The starting design was a nanobody that lay across a helix of its target, an acyl-CoA thioesterase from Propionibacteriales. Every structure and outcome described here was computed, and none was measured.

Target: MTAAHSYELRVRWSDVDAYGHVNNVMYFEYFQEARIAFLADLSDTGDTMSRSNAFVLARLVVDYRRPIRFRSHPYEIRTRPTRLGRSSFDLRASIHDGEELLASSTAVLVGYDGAEQRTRQLDGAERDGIAARLQV

Starting nanobody: QVQLVESGGGLVQAGGSLRLSCAASGSVFRFYLMGWYRQAPGKQREVVATSTRGGYDYYADSVKGRFTISRDNDKNTVDLQMNNLKPEDTADYYCRAITLSFGALIMSYWGQGTQVTVSS

The predicted pose of the binder on its target:
């Protein structure tokens, strides 16, 4: 079993509302930060670094379980791929306080060719990196 | 059009220090990740350090404790302070930035690179 990507989420005081809860729109920002960090880790091992490769977020679904509150120590966002297709893949991410699940998301990412401005197939290094991390 | 320009490379003796700087030009006001990668002759490019907009920094094991990444979101710059340099740190160093357009399009940009040579 491959370990999930782990991102340290630090909640800022400005993220919370008058009730001490993180605003639901901020959850998208948190998942976005973790997703971009995951994508950066994919490209740190080989020739994917020699190309300008883009991705498009085609779908994002967020499930809210428990409130996130401001505090001094971080939460954890775990991210793992759950599907690998020809030109797309799915990511599942979850926000944790230790073993307690606070929120989760499912994202669909599509390979995009920035120069040709169209959908592209995932390249070999991307496919290998995602496959090695795929939850089975 | 985003351009990343690296500076600060050069020749330094082992044990010395260098500070690399990368400045983004163009109309991009916000990057989610900026970082430094390196490629030694005959080797694959590897991550050195990255910094997210939220303040999460990552370092490769080979540079932890010796290198420090810092970014200035207002100036769209990312710097790499390299201390206690070793000959194995010799490489071309590349700046990278990742942005999000229209809330969904994730684009990666690379600089042209700056050479660091650490002599024994």
């Amino acid at each position: 079993m491959t370990a999930a990507h782990s991102y340290e989420l630090r909640v800022r005081w400005s993220d919370v509302d008058a009730y001490g809860h993180v605003n639901n729109v901020m959850y998208f920002e948190y998942f976005q930060e973790a997703r971009i960090a995951f994508l950066a880790d994919l490209s740190d091992t080989g020739d994917t670094m020699s190309r300008s490769n883009a991705f498009v977020l085609a779908r994002l679904v967020v499930d809210y379980r428990r409130p996130i509150r401001f505090r001094s120590h971080p939460y954890e966002i775990r991210t793992r791929p759950t599907r690998l297709g020809r030109s797309s893949f799915d990511l599942r991410a979850s926000i944790h306080d230790g073993e307690e699940l606070l929120a989760s998301s499912t994202a669909v990412l599509v390979g995009y060719d920035g120069a040709e401005q169209r959908t592209r197939q995932l390249d070999g290094a991307e496919r290998d990196g995602i496959a090695a991390r795929l939850q089975v | 059009q985003v351009q990343l320009v690296e500076s600060g490379g050069g020749l330094v003796q082992a044990g010395g220090s260098l500070r690399l700087s990368c400045a983004a030009s163009g109309s991009v006001f916000r990057f989610y990740l900026m970082g430094w990668y390196r490629q030694a002759p005959g080797k694959q490019r590897e991550v050195v350090a990255t910094s997210t907009r939220g303040g999460y920094d990552y370092y490769a094991d080979s540079v932890k404790g010796r290198f420090t990444i810092s970014r200035d979101n207002d100036k769209n710059t990312v710097d790499l302070q390299m201390n206690n340099l070793k000959p194995e740190d010799t490489a071309d160093y590349y700046c990278r930035a990742i942005t999000l357009s229209f809330g969904a399009l994730i684009m990666s940009y690379w600089g042209q690179g700056t050479q660091v040579t650490v002599s024994s």

With each chain numbered sequentially, not by an antibody scheme, the binder's CDR1 residues Y32 and L33 rested on target helix residues Q32, I36 and A40. CDR2 reached target Y7, E8 and E29, while CDR3 paired its backbone with the target strand at F55 and L57. The framework met a target loop at D44 and M49. Each candidate was compared with its parent sequence, the best design up to that point.

## Candidate 1

In Y56->V + G103->L + M107->S, the tyrosine had rested against target Y7 and E8, while the other two residues had only grazed the target. Predicted binding was greatly reduced. No reliable pose emerged, so the loss could not be traced to a particular contact.

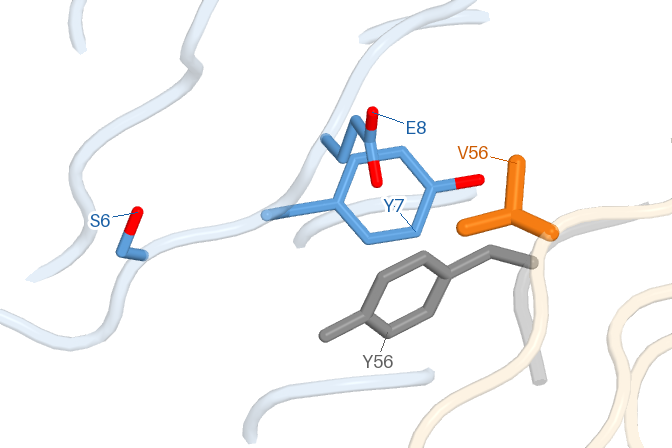
Y56->V beside target S6, Y7 and E8, with the old side chain gray, the new one orange and target residues blue. Only one of the repeated predictions is pictured each time, with dashes for its possible hydrogen bonds; the text goes by what most predictions agree on, which may be fewer bonds.

## Candidate 2

T52->V + G54->Y replaced a threonine hydrogen-bonded to target Y7 and a glycine just within reach of target R12 and E33. The candidate ranked about level with the parent sequence and was not kept. In a shifted pose, V52 had no lasting partner, while Y54 lay against target E29 and E33. Gains and losses may have cancelled.

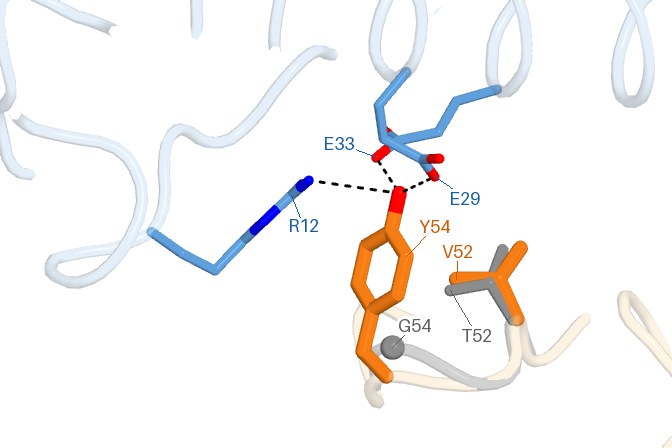
T52->V + G54->Y near target R12, E29 and E33, with the old binder laid onto the new pose.

## Candidate 3

L105->P + I106->T altered CDR3, where L105 had touched target Y112, and I106 had packed against target L39 and F55 and bonded to the latter's backbone. This was a far poorer predicted binder, with no dependable pose. Proline lacks an amide hydrogen and threonine is partly polar, so strand pairing and hydrophobic packing may both have suffered.

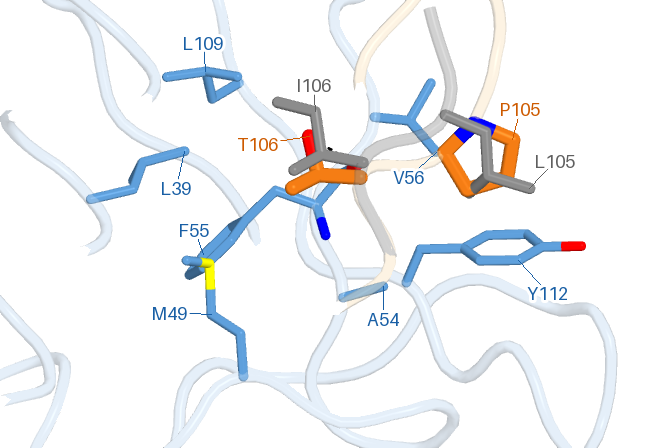
L105->P + I106->T near target L39, F55 and Y112.

## Candidate 4

R53->L + L105->I exchanged an arginine salt-bridged to target E29 and the leucine against target Y112. The pair ranked worse, and the binder could not be placed with confidence. Either the lost charge or the altered branching might have been responsible.

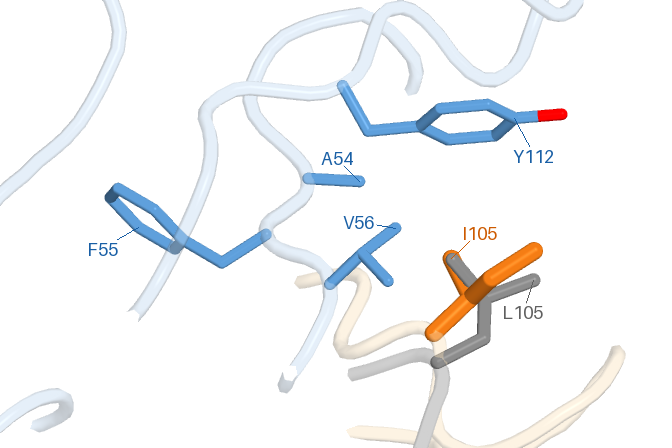
L105->I beside target A54, F55, V56 and Y112.

## Candidate 5

Before L33->D + R53->S + Y56->G, the leucine had contacted target A40, the arginine target E29, and the tyrosine target Y7 and E8. The candidate was predicted to bind much more weakly and had no convincing pose. Aspartate plausibly suited the nonpolar helix face poorly, although its effect was not isolated.

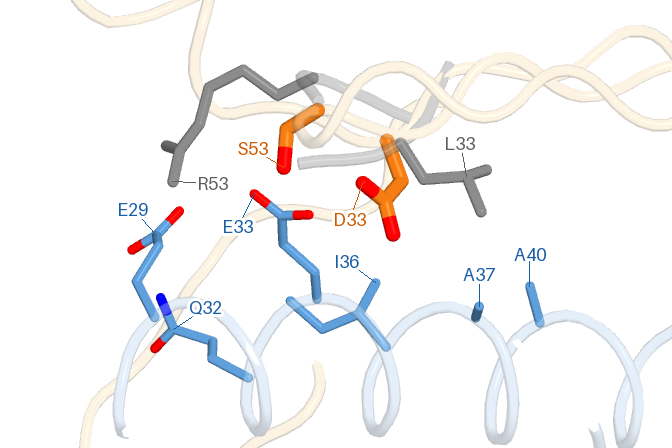
L33->D + R53->S near target E29, I36 and A40, with the variant laid onto the earlier pose.

## Candidate 6

Y56->L + R96->K + I106->L changed the tyrosine on target Y7 and E8, an arginine hydrogen-bonded to target S43, and the isoleucine on target L39 and F55. It ranked far worse, and its placement was uncertain. Preserving charge and hydrophobicity was apparently not enough, perhaps because side-chain shape also mattered.

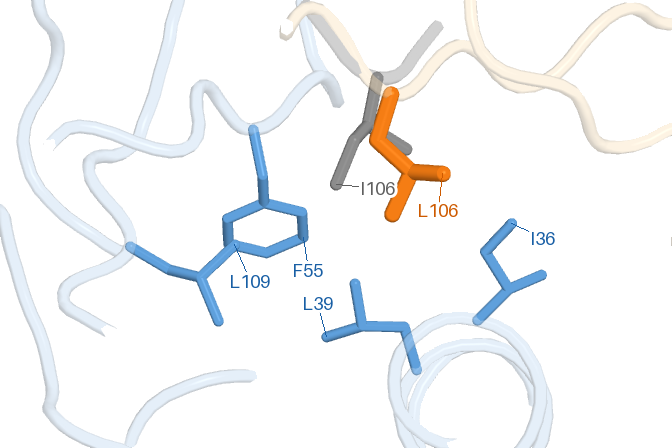
I106->L among target I36, L39, F55 and L109.

## Candidate 7

R96->S + A104->S replaced the partner of target S43 and an alanine that had packed against target L57 and bonded to its backbone. Together they were expected to reduce affinity sharply. Serine may have been too short to stand in for arginine, but there was no trustworthy pose to check this against.

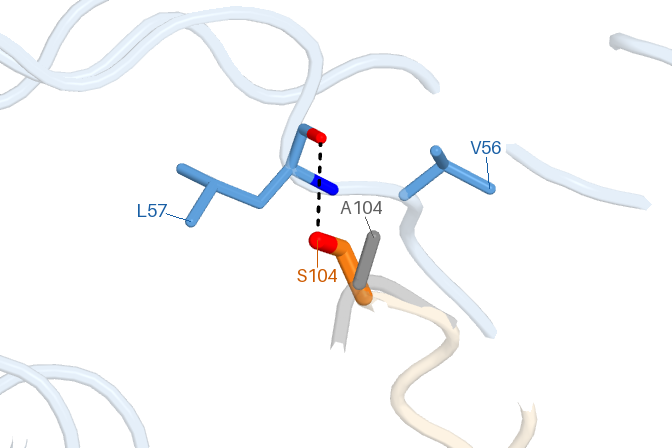
A104->S next to target V56 and L57.

## Candidate 8

T52->G + L105->V shortened the residues that had bonded to target Y7 and leaned on target Y112. Predicted binding was improved, and this became the parent sequence. G52 made no steady contact, while V105 stayed on target Y112. Binder Y32 moved its hydrogen bond from target Q32 to E29, binder L33 gained target I36, and binder R53 lost its salt bridge. Smaller side chains may have let CDR1 settle better on the helix.

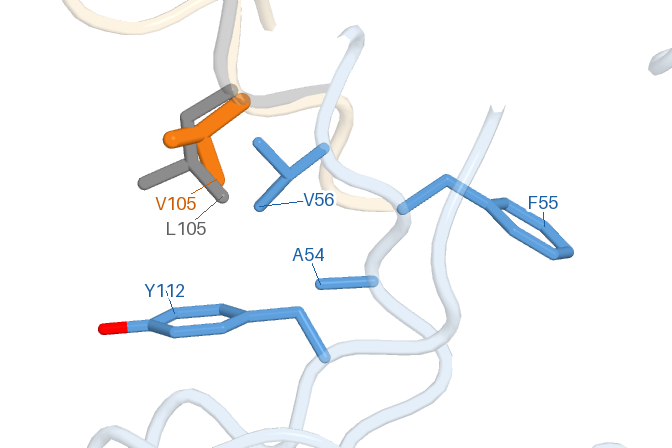
L105->V beside target A54, F55, V56 and Y112.

## Candidate 9

In F31->V + G54->Y, the phenylalanine had lacked a steady target partner, and the glycine had only brushed target R12. The candidate ranked far better, and both substitutions were carried forward. V31 also lacked a partner, but Y54 packed against target R12 and E33, and binder Y32 regained its bond to target Q32. The new ring probably filled vacant space along those long charged side chains. It could not take sole credit, having brought no net gain alongside T52->V.

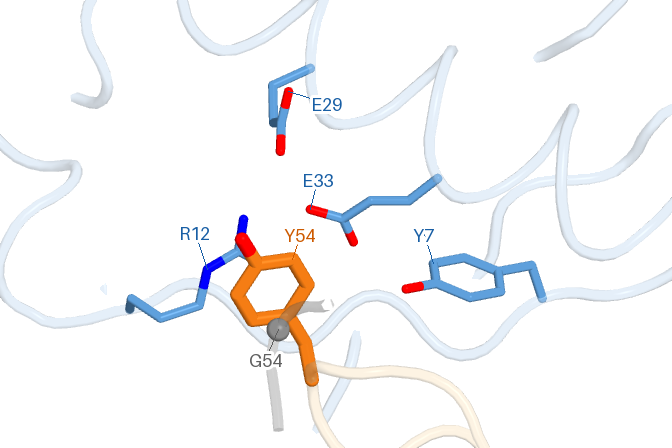
G54->Y near target Y7, R12, E29 and E33.

## Candidate 10

Y32->D + G55->H + L100->Y replaced a tyrosine that had covered target E29, Q32, E33 and I36, hydrogen-bonding to the first two. G55 had skimmed target R10, and L100 had touched target Q32. Predicted binding fell steeply. D32 kept only target I36, although H55 reached target Y7 and E33, and Y100 bonded to target R35. Trading a broad ring for a negative charge near two glutamates probably outweighed those gains.

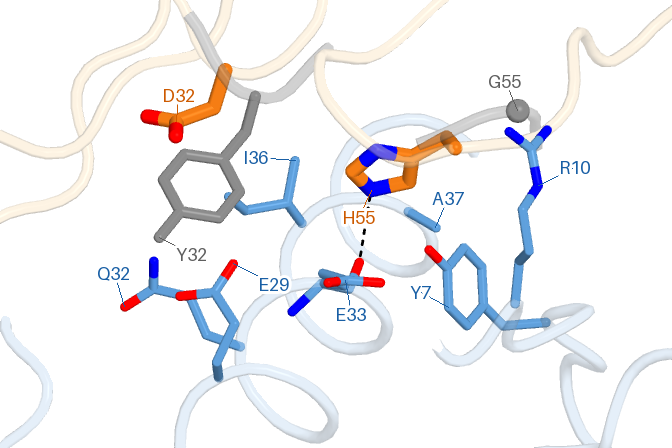
Y32->D + G55->H near target Y7, E29, Q32, E33 and I36.

## Candidate 11

Y32->F + Y54->K + G55->V altered the tyrosine bonded to target E29 and Q32, the ring on target R12 and E33, and the glycine near target R10. The result was a much poorer predicted binder. The pose shifted, leaving F32 with only target I36, while K54 formed a salt bridge to target E29 and V55 touched target E33. An ion pair apparently did not make up for the two tyrosines.

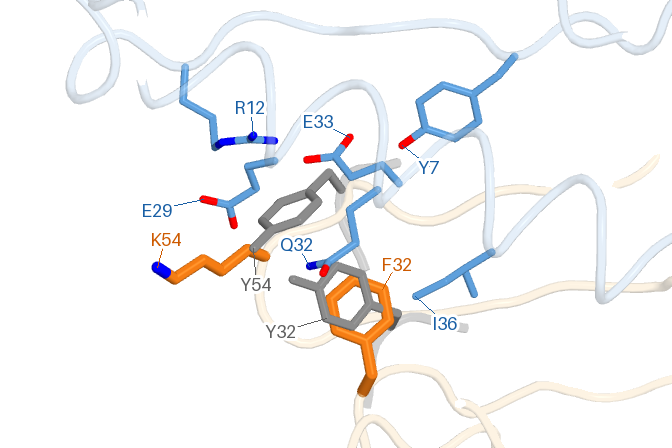
Y32->F + Y54->K near target R12, E29, E33 and I36.

## Candidate 12

Y32->F + Y54->L changed only those two tyrosines, which had spanned target R12 and the helix from E29 to I36. This candidate ranked far worse. In a shifted pose, F32 still packed against target Q32, E33 and I36, and L54 against target R12 and E33. Since much of the packing survived, the missing hydroxyl at binder position 32 was a plausible cause, as was the missing ring at 54.

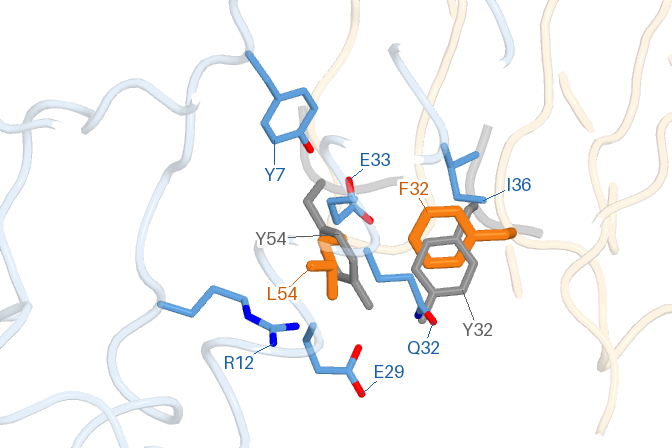
Y32->F + Y54->L near target R12, Q32, E33 and I36.

## Candidate 13

L33->R + Y54->S replaced the leucine on target I36, A37 and A40 and the ring on target R12 and E33. Much weaker binding was predicted. R33 kept the alanines but lost target I36, and S54 scarcely reached the target. A charge on a nonpolar patch and the gap left by the ring probably both counted against it.

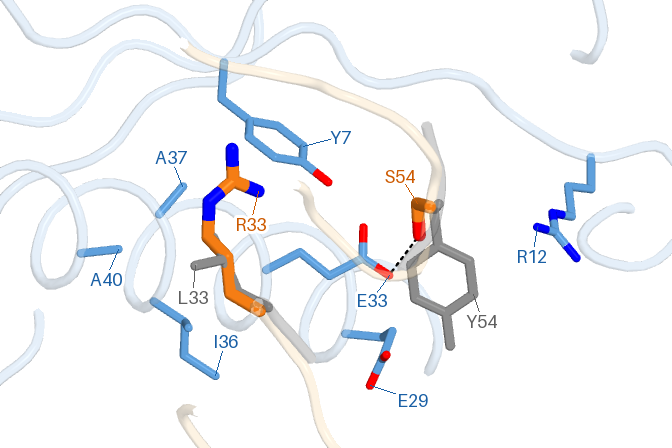
L33->R + Y54->S near target R12, E33, I36, A37 and A40.

## Candidate 14

In L33->I + Y56->G + A104->G, the leucine had covered target I36, A37 and A40. The tyrosine had bonded to target H5 and rested on target Y7 and A37, while the alanine had lightly touched the target strand from F55 to L57. Predicted binding was greatly improved, making this the parent sequence.

The binder shifted, bringing I33 onto target E33, I36 and A37, while G104 remained peripheral. G56 paired its backbone with target E8, and binder Y54 did so with target R10. Framework residues Y37 and R45 engaged the target loop at T45. Losing the bulky ring may have let CDR2 approach closely enough for backbone pairing. Context evidently mattered, since Y56->G had also been part of candidate 5.

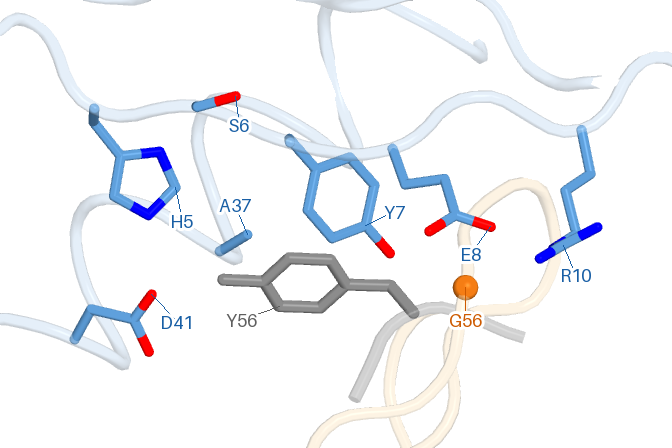
Y56->G near target H5, Y7, E8, R10 and A37.

## Candidate 15

Y54->N + G104->L + V105->T removed a ring that by then sat among target M26, E29, Y30 and E33. G104 had grazed the target strand, and V105 had touched target Y112. A large reduction in affinity was expected. The pose moved, and N54 held only a hydrogen bond to target E33. L104 engaged target L57 and T105 met target V56 and Y112, which probably could not repay the lost aromatic packing.

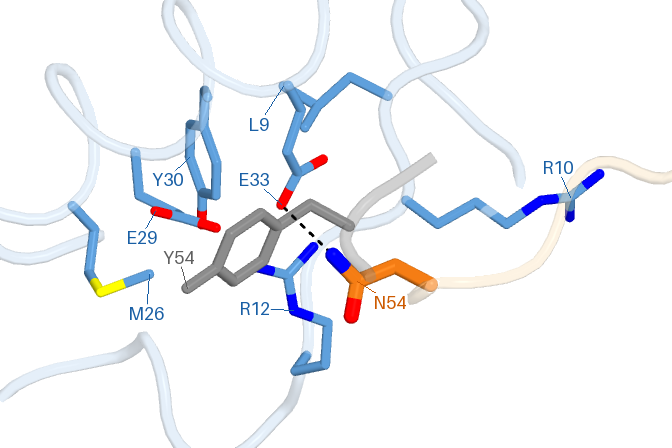
Y54->N among target R10, M26, E29, Y30 and E33.

## Candidate 16

F29->L + I33->L changed a phenylalanine at the edge of target E29 and the isoleucine on target E33, I36 and A37. The candidate ranked worse than the parent sequence. L29 had no stable contact, L33 only skimmed the helix, and framework contacts with target T45 and G46 were lost. Isoleucine's branching may have fitted this pose better, though position 29 could also have contributed.

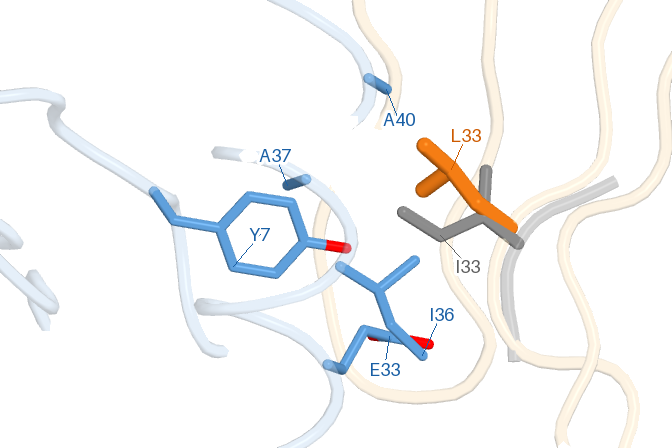
I33->L beside target E33, I36, A37 and A40.

## What the predictions favored

Candidate 14 was the best design overall, ranking far better than the start, with a confidently predicted interface. It carried F31->V + L33->I + T52->G + G54->Y + Y56->G + A104->G + L105->V.

Final nanobody: QVQLVESGGGLVQAGGSLRLSCAASGSVFRVYIMGWYRQAPGKQREVVATSGRYGGDYYADSVKGRFTISRDNDKNTVDLQMNNLKPEDTADYYCRAITLSFGGVIMSYWGQGTQVTVSS

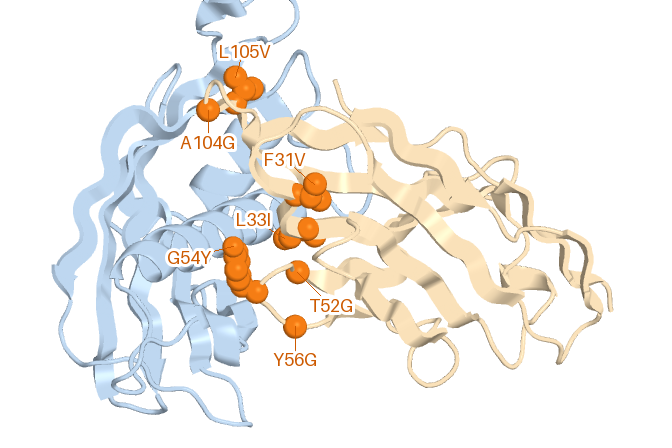
The final complex, with the target pale blue, the binder pale orange and side chains that differ from the start as orange spheres.

The predictions favored tyrosines at binder positions 32 and 54, whose rings covered the target helix while both hydrogen-bonded to target E29. Beside them, a branched nonpolar residue at 33 suited target I36 and A37, and glycines at 52 and 56 accompanied a close approach of the CDR2 backbone. In CDR3, the favored design had nonpolar V105 against target Y112 and I106 against target I36, M49 and F55, while binder R96 bonded to the target loop at G46 and T48.

The predictions argued against replacing either tyrosine, placing a charge at binder position 33, exchanging R96, or putting proline or polar residues at 105 and 106. Because every candidate combined substitutions, these preferences remained inferences. New polar contacts elsewhere repeatedly failed to rescue predicted binding once the fit against the helix was disturbed.